Binder design against the cyclic di-GMP phosphodiesterase response regulator RpfG

Target sequence (RpfG, from Bacillota): MDTVQKTAAGSQQRILEFDLASELHHGMLVSNLAYAVAEEMGLPHEQCYELAIAGMLHDIGKLKLTSYINGQEQDPLVIEELKYVRMHSALGYEELKGQGYSDFVLESILYHHENYDGSGYPSNKAGDDIPIGARILRVCDVYAALISDRPYRRGFDISSVMELMIDEVKNFDMQVFLAFQRVVHNGDGQNFYKRGGQHGIKEETGNRYEGHFTKRDGNP

Starting minibinder: MDLKEKIIIYLMIAAAYLIAMFLFSSSSSSSSSSSSPPPESLYESISSLLDKVEGDESVEELEERVKKILKKHGAEDIFKKLLNIFLSILK

Here is the predicted structure of the unmutated complex.
């Protein structure tokens, strides 16, 4: 009642209550995919498990922040949200580094918003200066976000997700991206995708598959 | 339900899920088929909790169901430890 309809631009989407099932599905997707990508890349088994933990937990601080921001005005909150996301990553690192989490988990979470070309945050790390776990989480998080239904749009089919990610490939470590593609292509990714994305019901893939440009028309 | 309760439920299910994934992925079961089939059964049990998270249960009721499921697999103590770690992150 207080939500769905009051605004013009993002009316049905700006009322983000914590949707527990959706957030759990997202965390499970990122966790499983990051584990599999780390294995595909030959990381030690201990680090593969640590990435599963980091993938499952990476959204918890963001979800908490997003909930607070949805309780306030949008435009100023968007700017503050970006600042808080950067601060939460750094503060989360500092709060956790003495509590039994390995540096690998903590740095993977802290830097998973860094882009390989140096355009990310919180530190504008570039290339191999970004910890490998963070480079893996970056790819997995983007994939999971694109294939999942969101309150404001349906998830994309895998082919569309790959095209969208290739358009932004400068954000990713290429060795990580290729390993991720092998993981998703090899069948186990279908299980992740089937459970987390659609309900096995008609994705809008067919409409775009009909020999059309990608979605350059802005936000659908 | 308020935001803290939802976050606590998230962390409980996340902890249980990670434990299930660890047990399943370790394959420390015998090298033949999964020596005892529990990891898939546990995974299904935890996934079914997602279908029932509709607010008709209290946090305490859900916690008891999670513990009961994990106790069947000998994982209740690990769950308590992992959940404590998760909850400390939110503080």
């Amino acid at each position: 009642m207080d939500t769905v309809q009051k605004t013009a631009a993002g009316s049905q989407q700006r009322i983000l209550e914590f949707d527990l099932a959706s957030e759990l599905h997202h965390g499970m997707l990122v966790s499983n995919l990051a584990y599999a990508v780390a294995e595909e890349m030959g990381l030690p088994h201990e680090q593969c498990y640590e990435l599963a933990i980091a993938g499952m937990l990476h959204d918890i601080g963001k979800l908490k922040l997003t909930s607070y921001i949805n309780g306030q005005e949008q435009d100023p909150l968007v700017i503050e949200e970006l600042k808080y996301v950067r601060m939460h990553s750094a503060l989360g690192y500092e709060e956790l580094k003495g509590q039994g989490y390995s540096d690998f988990v903590l740095e993977s979470i802290l830097y998973h918003h860094e882009n390989y070309d140096g355009s990310g945050y919180p530190s504008n790390k570039a290339g191999d200066d970004i910890p490998i776990g963070a480079r893996i989480l970056r790819v997995c998080d983007v994939y999971a976000a694109l294939i999942s239904d969101r309150p404001y749009r349906r998830g994309f089919d895998i082919s569309s997700v790959m095209e969208l990610m290739i358009d932004e490939v400068k954000n990713f470590d290429m060795q990580v991206f290729l390993a991720f593609q092998r993981v998703v292509h090899n069948g186990d990714g279908q299980n992740f995708y089937k459970r987390g994305g659609q309900h096995g019901i008609k994705e809008e893939t067919g409409n775009r598959y009909e020999g059309h440009f990608t979605k350059r028309d802005g936000n659908p | 339900m308020d935001l803290k309760e939802k976050i606590i439920i998230y962390l409980m299910i996340a902890a249980a899920y990670l434990i299930a994934m660890f047990l399943f992925s370790s394959s420390s079961s015998s090298s033949s088929s999964s020596s005892s089939p529990p990891p898939e059964s546990l995974y299904e049990s935890i996934s079914s909790l997602l279908d029932k998270v509709e607010g008709d249960e209290s946090v305490e009721e859900l916690e008891e169901r999670v513990k009961k499921i994990l106790k069947k697999h000998g994982a209740e103590d690990i769950f308590k430890k992992l959940l404590n770690i998760f909850l400390s992150i939110l503080k």

All structures and binding outcomes described here were computed, and none was measured in an assay.

Candidate 1. With I89V, predicted interaction with the target was essentially unaffected. In binder helix 4, I89 had rested on target L96; the smaller valine kept that contact and also met target E95 and Q99. The site apparently tolerated either branched hydrophobe. The starting design remained the parent sequence, the best so far and the basis for the next candidate.

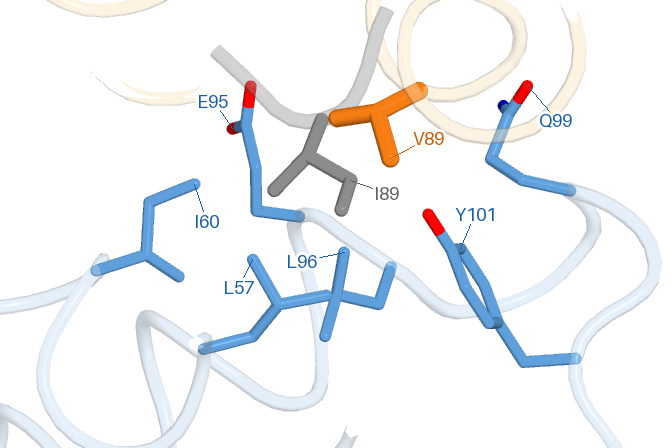
I89V near target E95, L96 and Q99, with the old side chain gray, the new one orange and target residues blue. Throughout, dashed lines are the polar contacts of just the one model drawn; the text counts only contacts that most of the models share.

Candidate 2. The consequence of L11D for complex formation was a large predicted loss, and no reliable pose emerged. L11, in binder helix 1, had only grazed target I60, so lost contact explained little. A carboxylate may have been costly in these nonpolar surroundings, or may have unsettled the binder's own fold.

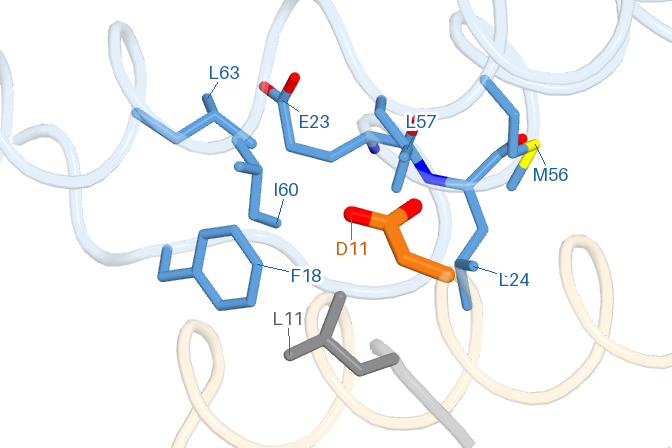
L11D overlaid on the parent's pose, near target M56, I60 and L63.

Candidate 3. The affinity expected of L11T/I89A was far lower than that of the parent sequence, and its placement on the target was uncertain. Both substitutions shortened hydrophobic side chains, one beside target I60 and the other against target L96. Reduced nonpolar packing was a plausible cause, although neither change was tested alone.

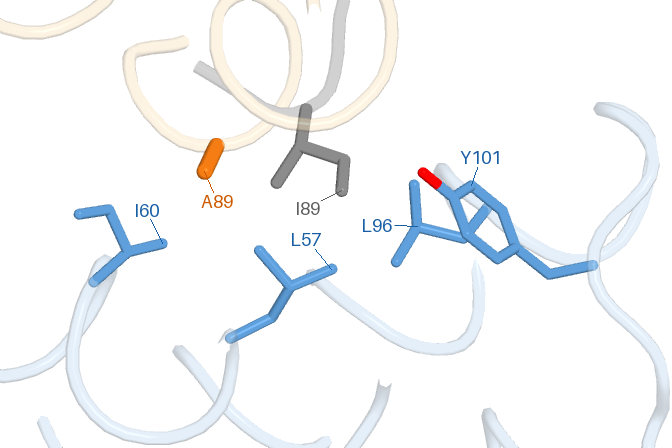
I89A overlaid on the parent's pose, near target I60 and L96.

Candidate 4. K6Q/Y17E/I85L/F86L seemed to hurt modelled binding severely, leaving no dependable pose. Binder K6 had formed a salt bridge with target E17, while binder I85 and F86 had lain against target Y101 and L57, respectively. Replacing binder Y17 put a charge where a ring had covered target M28 and M56. That was a likely liability, but its share of the loss was unknown.

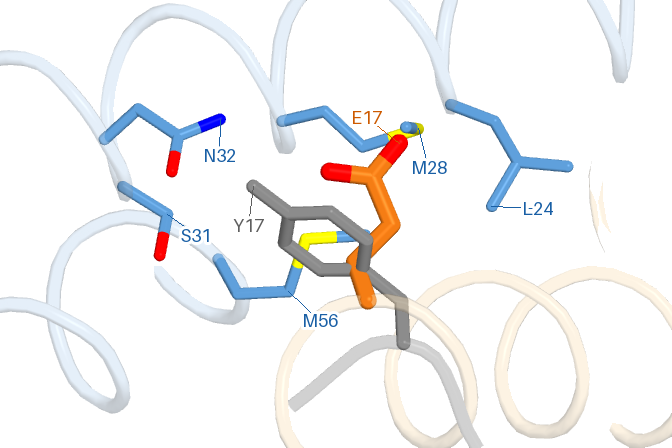
Y17E overlaid on the parent's pose, near target M28 and M56.

Candidate 5. With Y17F, interaction with the target was predicted to be favoured. The helix 1 ring kept its contacts with target M28 and M56 and reached target F192, while binder M21 gained target S31. Removing the hydroxyl probably suited the methionine-lined surface, sparing a polar group the cost of shedding water. This candidate became the parent sequence.

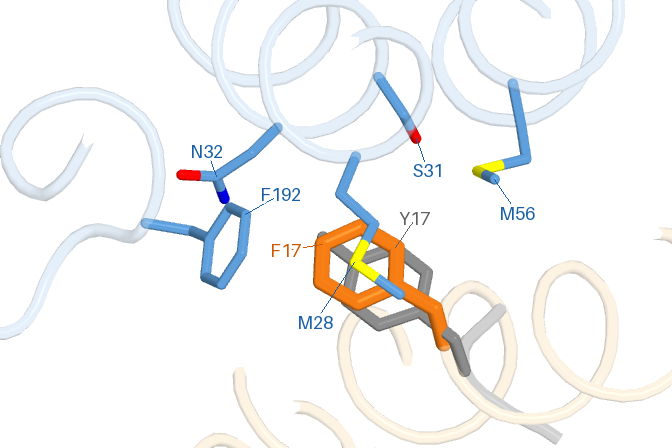
Y17F among target M28, M56 and F192.

Candidate 6. For I13A, the computed consequence was a large loss, with no trustworthy arrangement of the complex. I13 had projected from binder helix 1 onto target L24. Alanine favours helices, but its methyl group was presumably too short to fill that hydrophobic space.

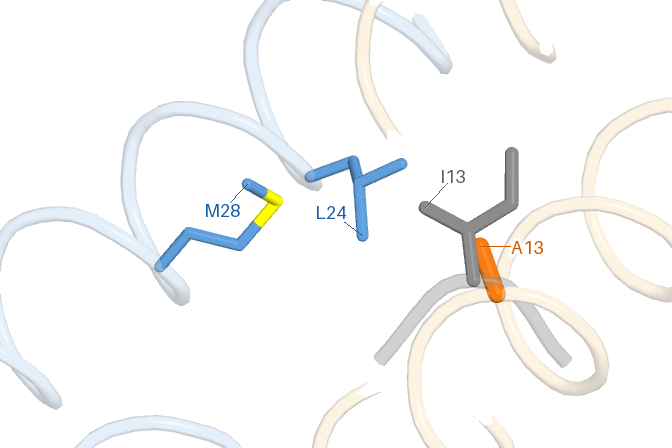
I13A overlaid on the parent's pose, near target L24 and M28.

Candidate 7. The predicted affinity of V53S was lower than that of the parent sequence. From the loop after binder helix 2, V53 had touched target L20 and L24. Serine made no lasting contact, and binder K6 also lost its hold on target L20. A small polar side chain seemed a poor cover for these leucines.

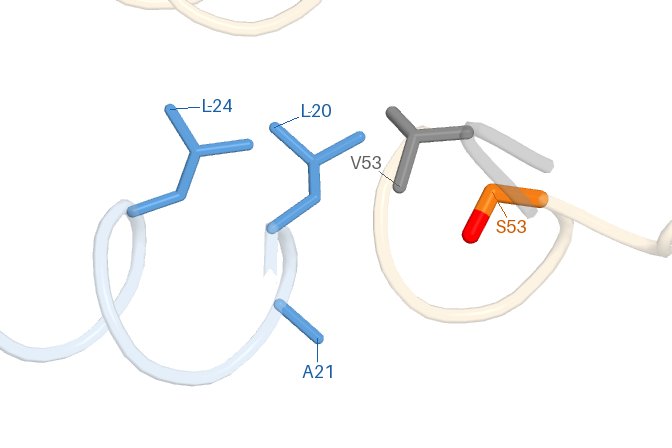
V53S beside target L20, A21 and L24.

Candidate 8. K6E/A14I/F17W/F22P appeared to damage modelled binding badly, and no pose could be assigned with confidence. All lay in binder helix 1. The changes reversed a charge near target L20, added bulk at positions 14 and 17 against target M56, and replaced the ring on target Y49 with proline. Crowding or helix distortion could each have contributed.

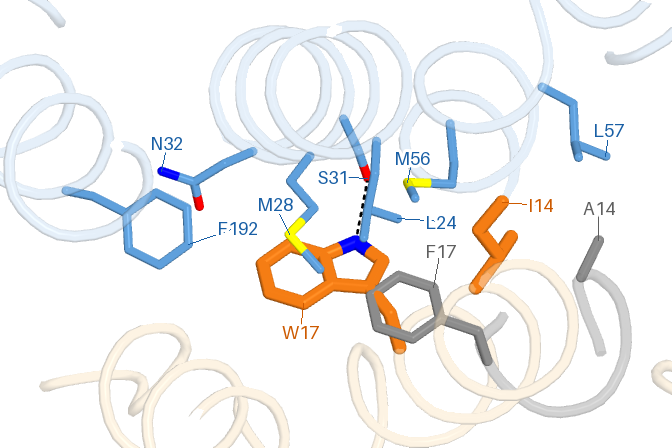
F17W and A14I near target M28, M56 and F192.

Candidate 9. With I13L/L50V, the predicted interaction was favoured. Leucine at binder position 13 preserved the contact with target L24. In helix 2, position 50 went from touching target L24 and M28 to touching L24 and H25. Binder D51 gained a hydrogen bond to target H25 and contact with H199, although binder S25 left target Y35. The reshaped hydrophobes may have seated helix 2 better, and the pair was carried forward.

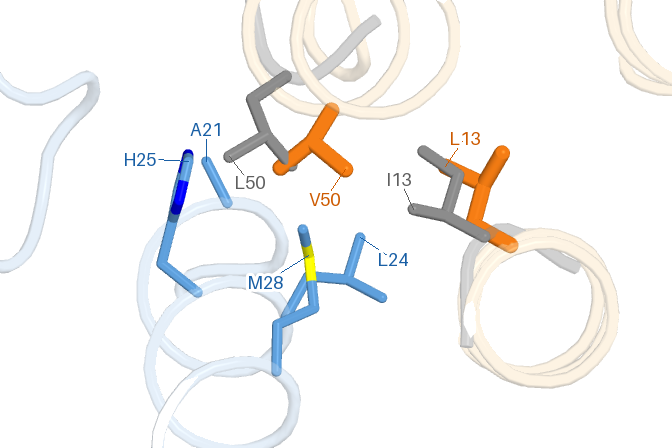
L50V and I13L around target L24, H25 and M28.

Candidate 10. The consequence of F17Y/L18V/M21Q/I89M was a predicted loss, with a shifted pose. Binder Y17 and Q21 formed hydrogen bonds to target N32 and S31, respectively, but position 21 lost target Y35. Binder position 18 exchanged target A52 for L57, and position 89 exchanged target L96 for I60. Hydrogen bonds from binder Y10 to the target M56 backbone and from binder S88 to target Q99 disappeared. The new polar contacts apparently failed to compensate.

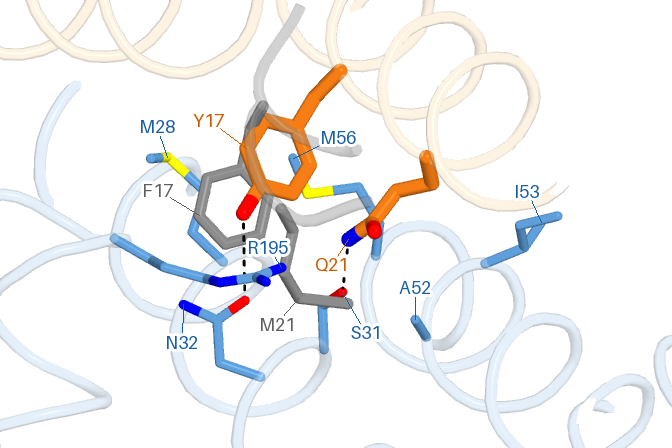
F17Y and M21Q near target M28, S31, N32 and A52.

Candidate 11. The affinity computed for Y43L was higher than that of the parent sequence. In binder helix 2, tyrosine had leaned on target F192, whereas leucine made no persistent target contact; elsewhere, binder Y10 gained target I60. These contacts did not readily explain the improvement, which may have arisen from leucine's greater preference for helices. The substitution was retained.

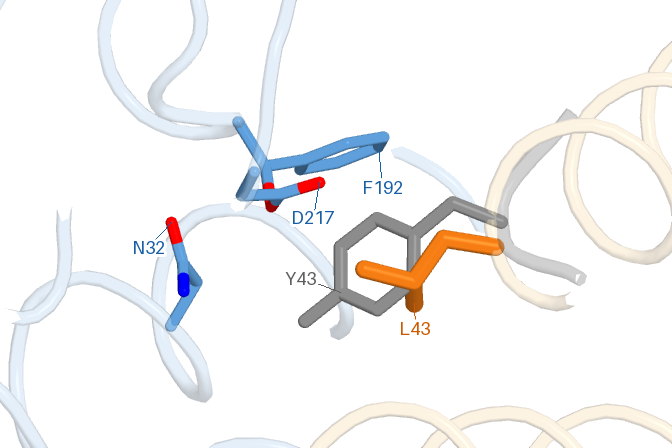
Y43L near target N32 and F192.

Candidate 12. L18A/L43S/V50A/I85S seemed to hurt predicted binding greatly, and the binder adopted a different pose. Binder position 18 lost target A52, I53 and M56, position 50 lost target L24, H25 and M28, and position 43 still had no stable partner. Binder S85 made hydrogen bonds to target Q99 and Y101, but these probably could not replace so much hydrophobic packing.

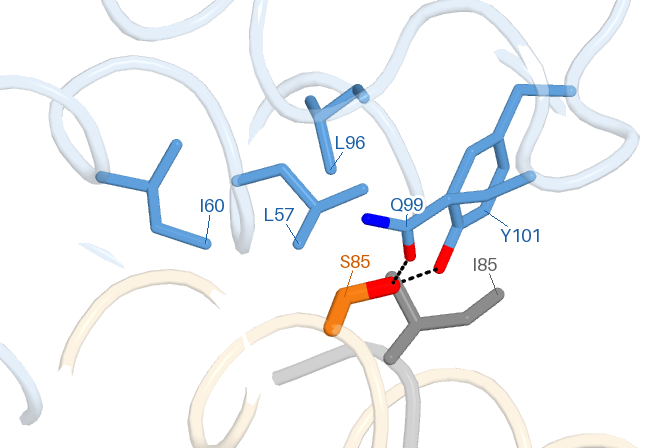
I85S near target Q99 and Y101, with the old binder overlaid on the new pose.

Candidate 13. With A20W/M21I/F24N/S47E, modelled interaction with the target was favoured. Binder W20 reached target F192, where alanine had made no regular contact. Binder I21 kept target N32 and Y35 and added S31 and A52, while binder position 24 stayed clear of the target. In helix 2, E47 turned serine's glancing contact with target R195 into a salt bridge. Binder F17 traded target M56 for N32, and binder Y10 lost target I60. Added aromatic packing and charge pairing were plausible benefits, though none was isolated. All four substitutions entered the parent sequence.

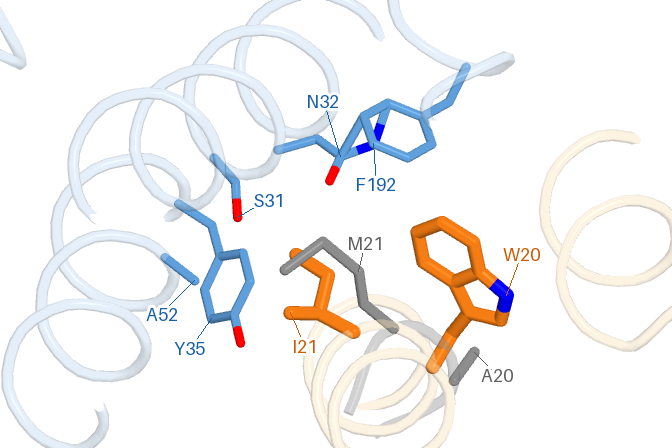
M21I and A20W near target N32, Y35, A52 and F192.

Candidate 14. For L13N, the predicted consequence was a large loss, without a credible pose. Asparagine resembles leucine in size but would present a polar amide to target L24. Together with the alanine result, this suggested that binder position 13 needed both bulk and hydrophobicity.

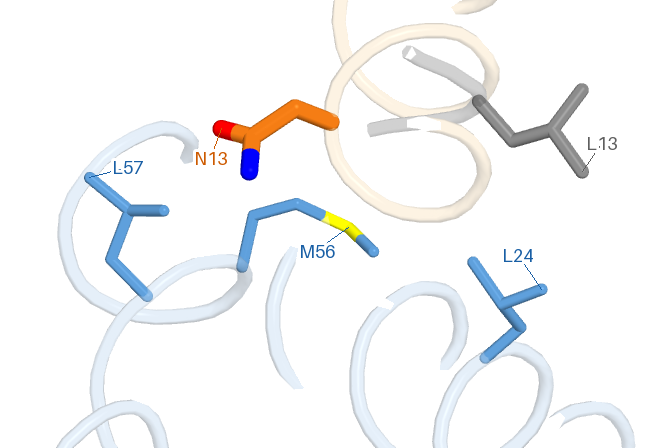
L13N overlaid on the parent's pose, near target L24 and M56.

Candidate 15. The expected affinity of F22Q was lower than that of the parent sequence. Glutamine, late in binder helix 1, still touched target Y49, which also gained contact with binder I21 and a hydrogen bond to the binder L18 backbone. A like-charge approach between binder E54 and target D19 vanished. These changes did not account for the decline; perhaps ring-to-ring packing was worth more than all of them.

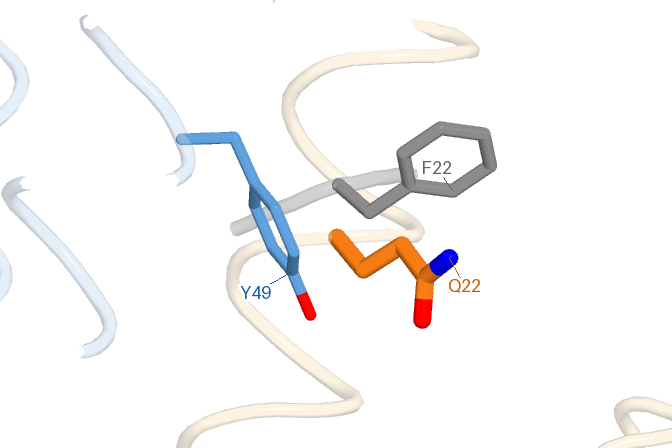
F22Q beside target Y49.

Candidate 16. K68E/I85L seemed to matter little for predicted binding. Position 68, in binder helix 3, had no sustained target contact with either charge. Binder L85 packed against target Y101, which isoleucine had only brushed, but the pair brought no clear advantage and was not kept.

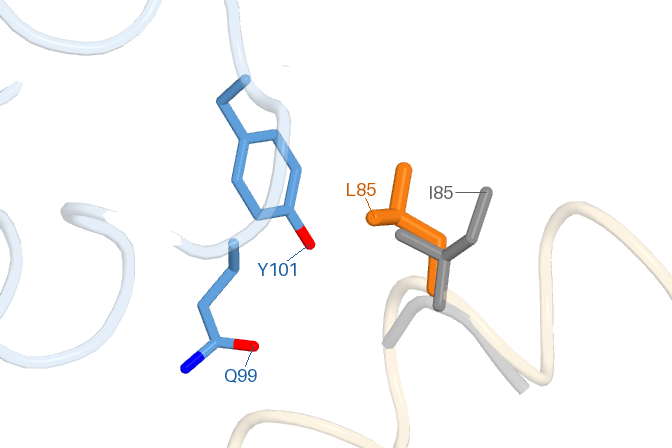
I85L beside target Q99 and Y101.

The best design overall was candidate 13, which carried I13L/Y17F/A20W/M21I/F24N/Y43L/S47E/L50V. It was predicted to bind far better than the starting design, with a confidently modelled interface.

Final sequence: MDLKEKIIIYLMLAAAFLIWIFLNSSSSSSSSSSSSPPPESLLESIESLVDKVEGDESVEELEERVKKILKKHGAEDIFKKLLNIFLSILK

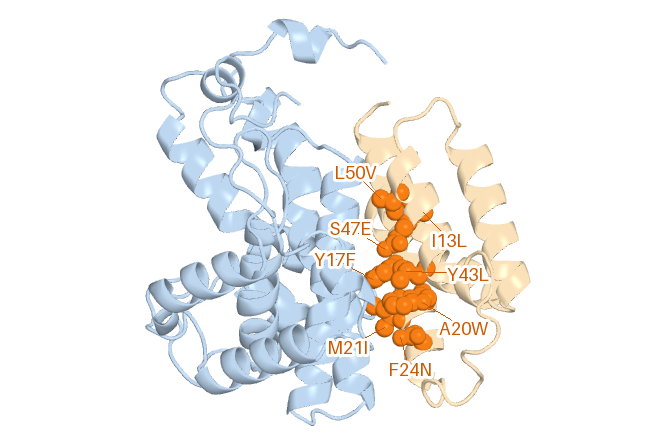
The whole final complex, with the target pale blue, the binder pale orange and side chains that differ from the start as orange spheres.

The predictions favoured a largely hydrophobic binder face centred on helix 1. Its best-supported preferences were a bulky aliphatic residue at position 13 against target L24, phenylalanine over tyrosine at 17 against target M28, and phenylalanine over glutamine at 22 against target Y49. Beyond that helix, they favoured valine over serine at 53 beside target L20, and leucine over tyrosine at 43. Position 89 accepted isoleucine or valine against target L96.

The best model also placed binder Y10, A14 and L18 around target M56, and binder F86 on target L57 and Y101. Binder W20 on target F192, I21 on target Y35, V50 on target L24 and E47 opposite target R195 were favoured only in combination with other changes.

The predictions argued against aspartate at binder position 11, alanine or asparagine at 13, and shrinking several hydrophobic residues at once. New hydrogen bonds did not rescue candidates that gave up nonpolar or aromatic packing.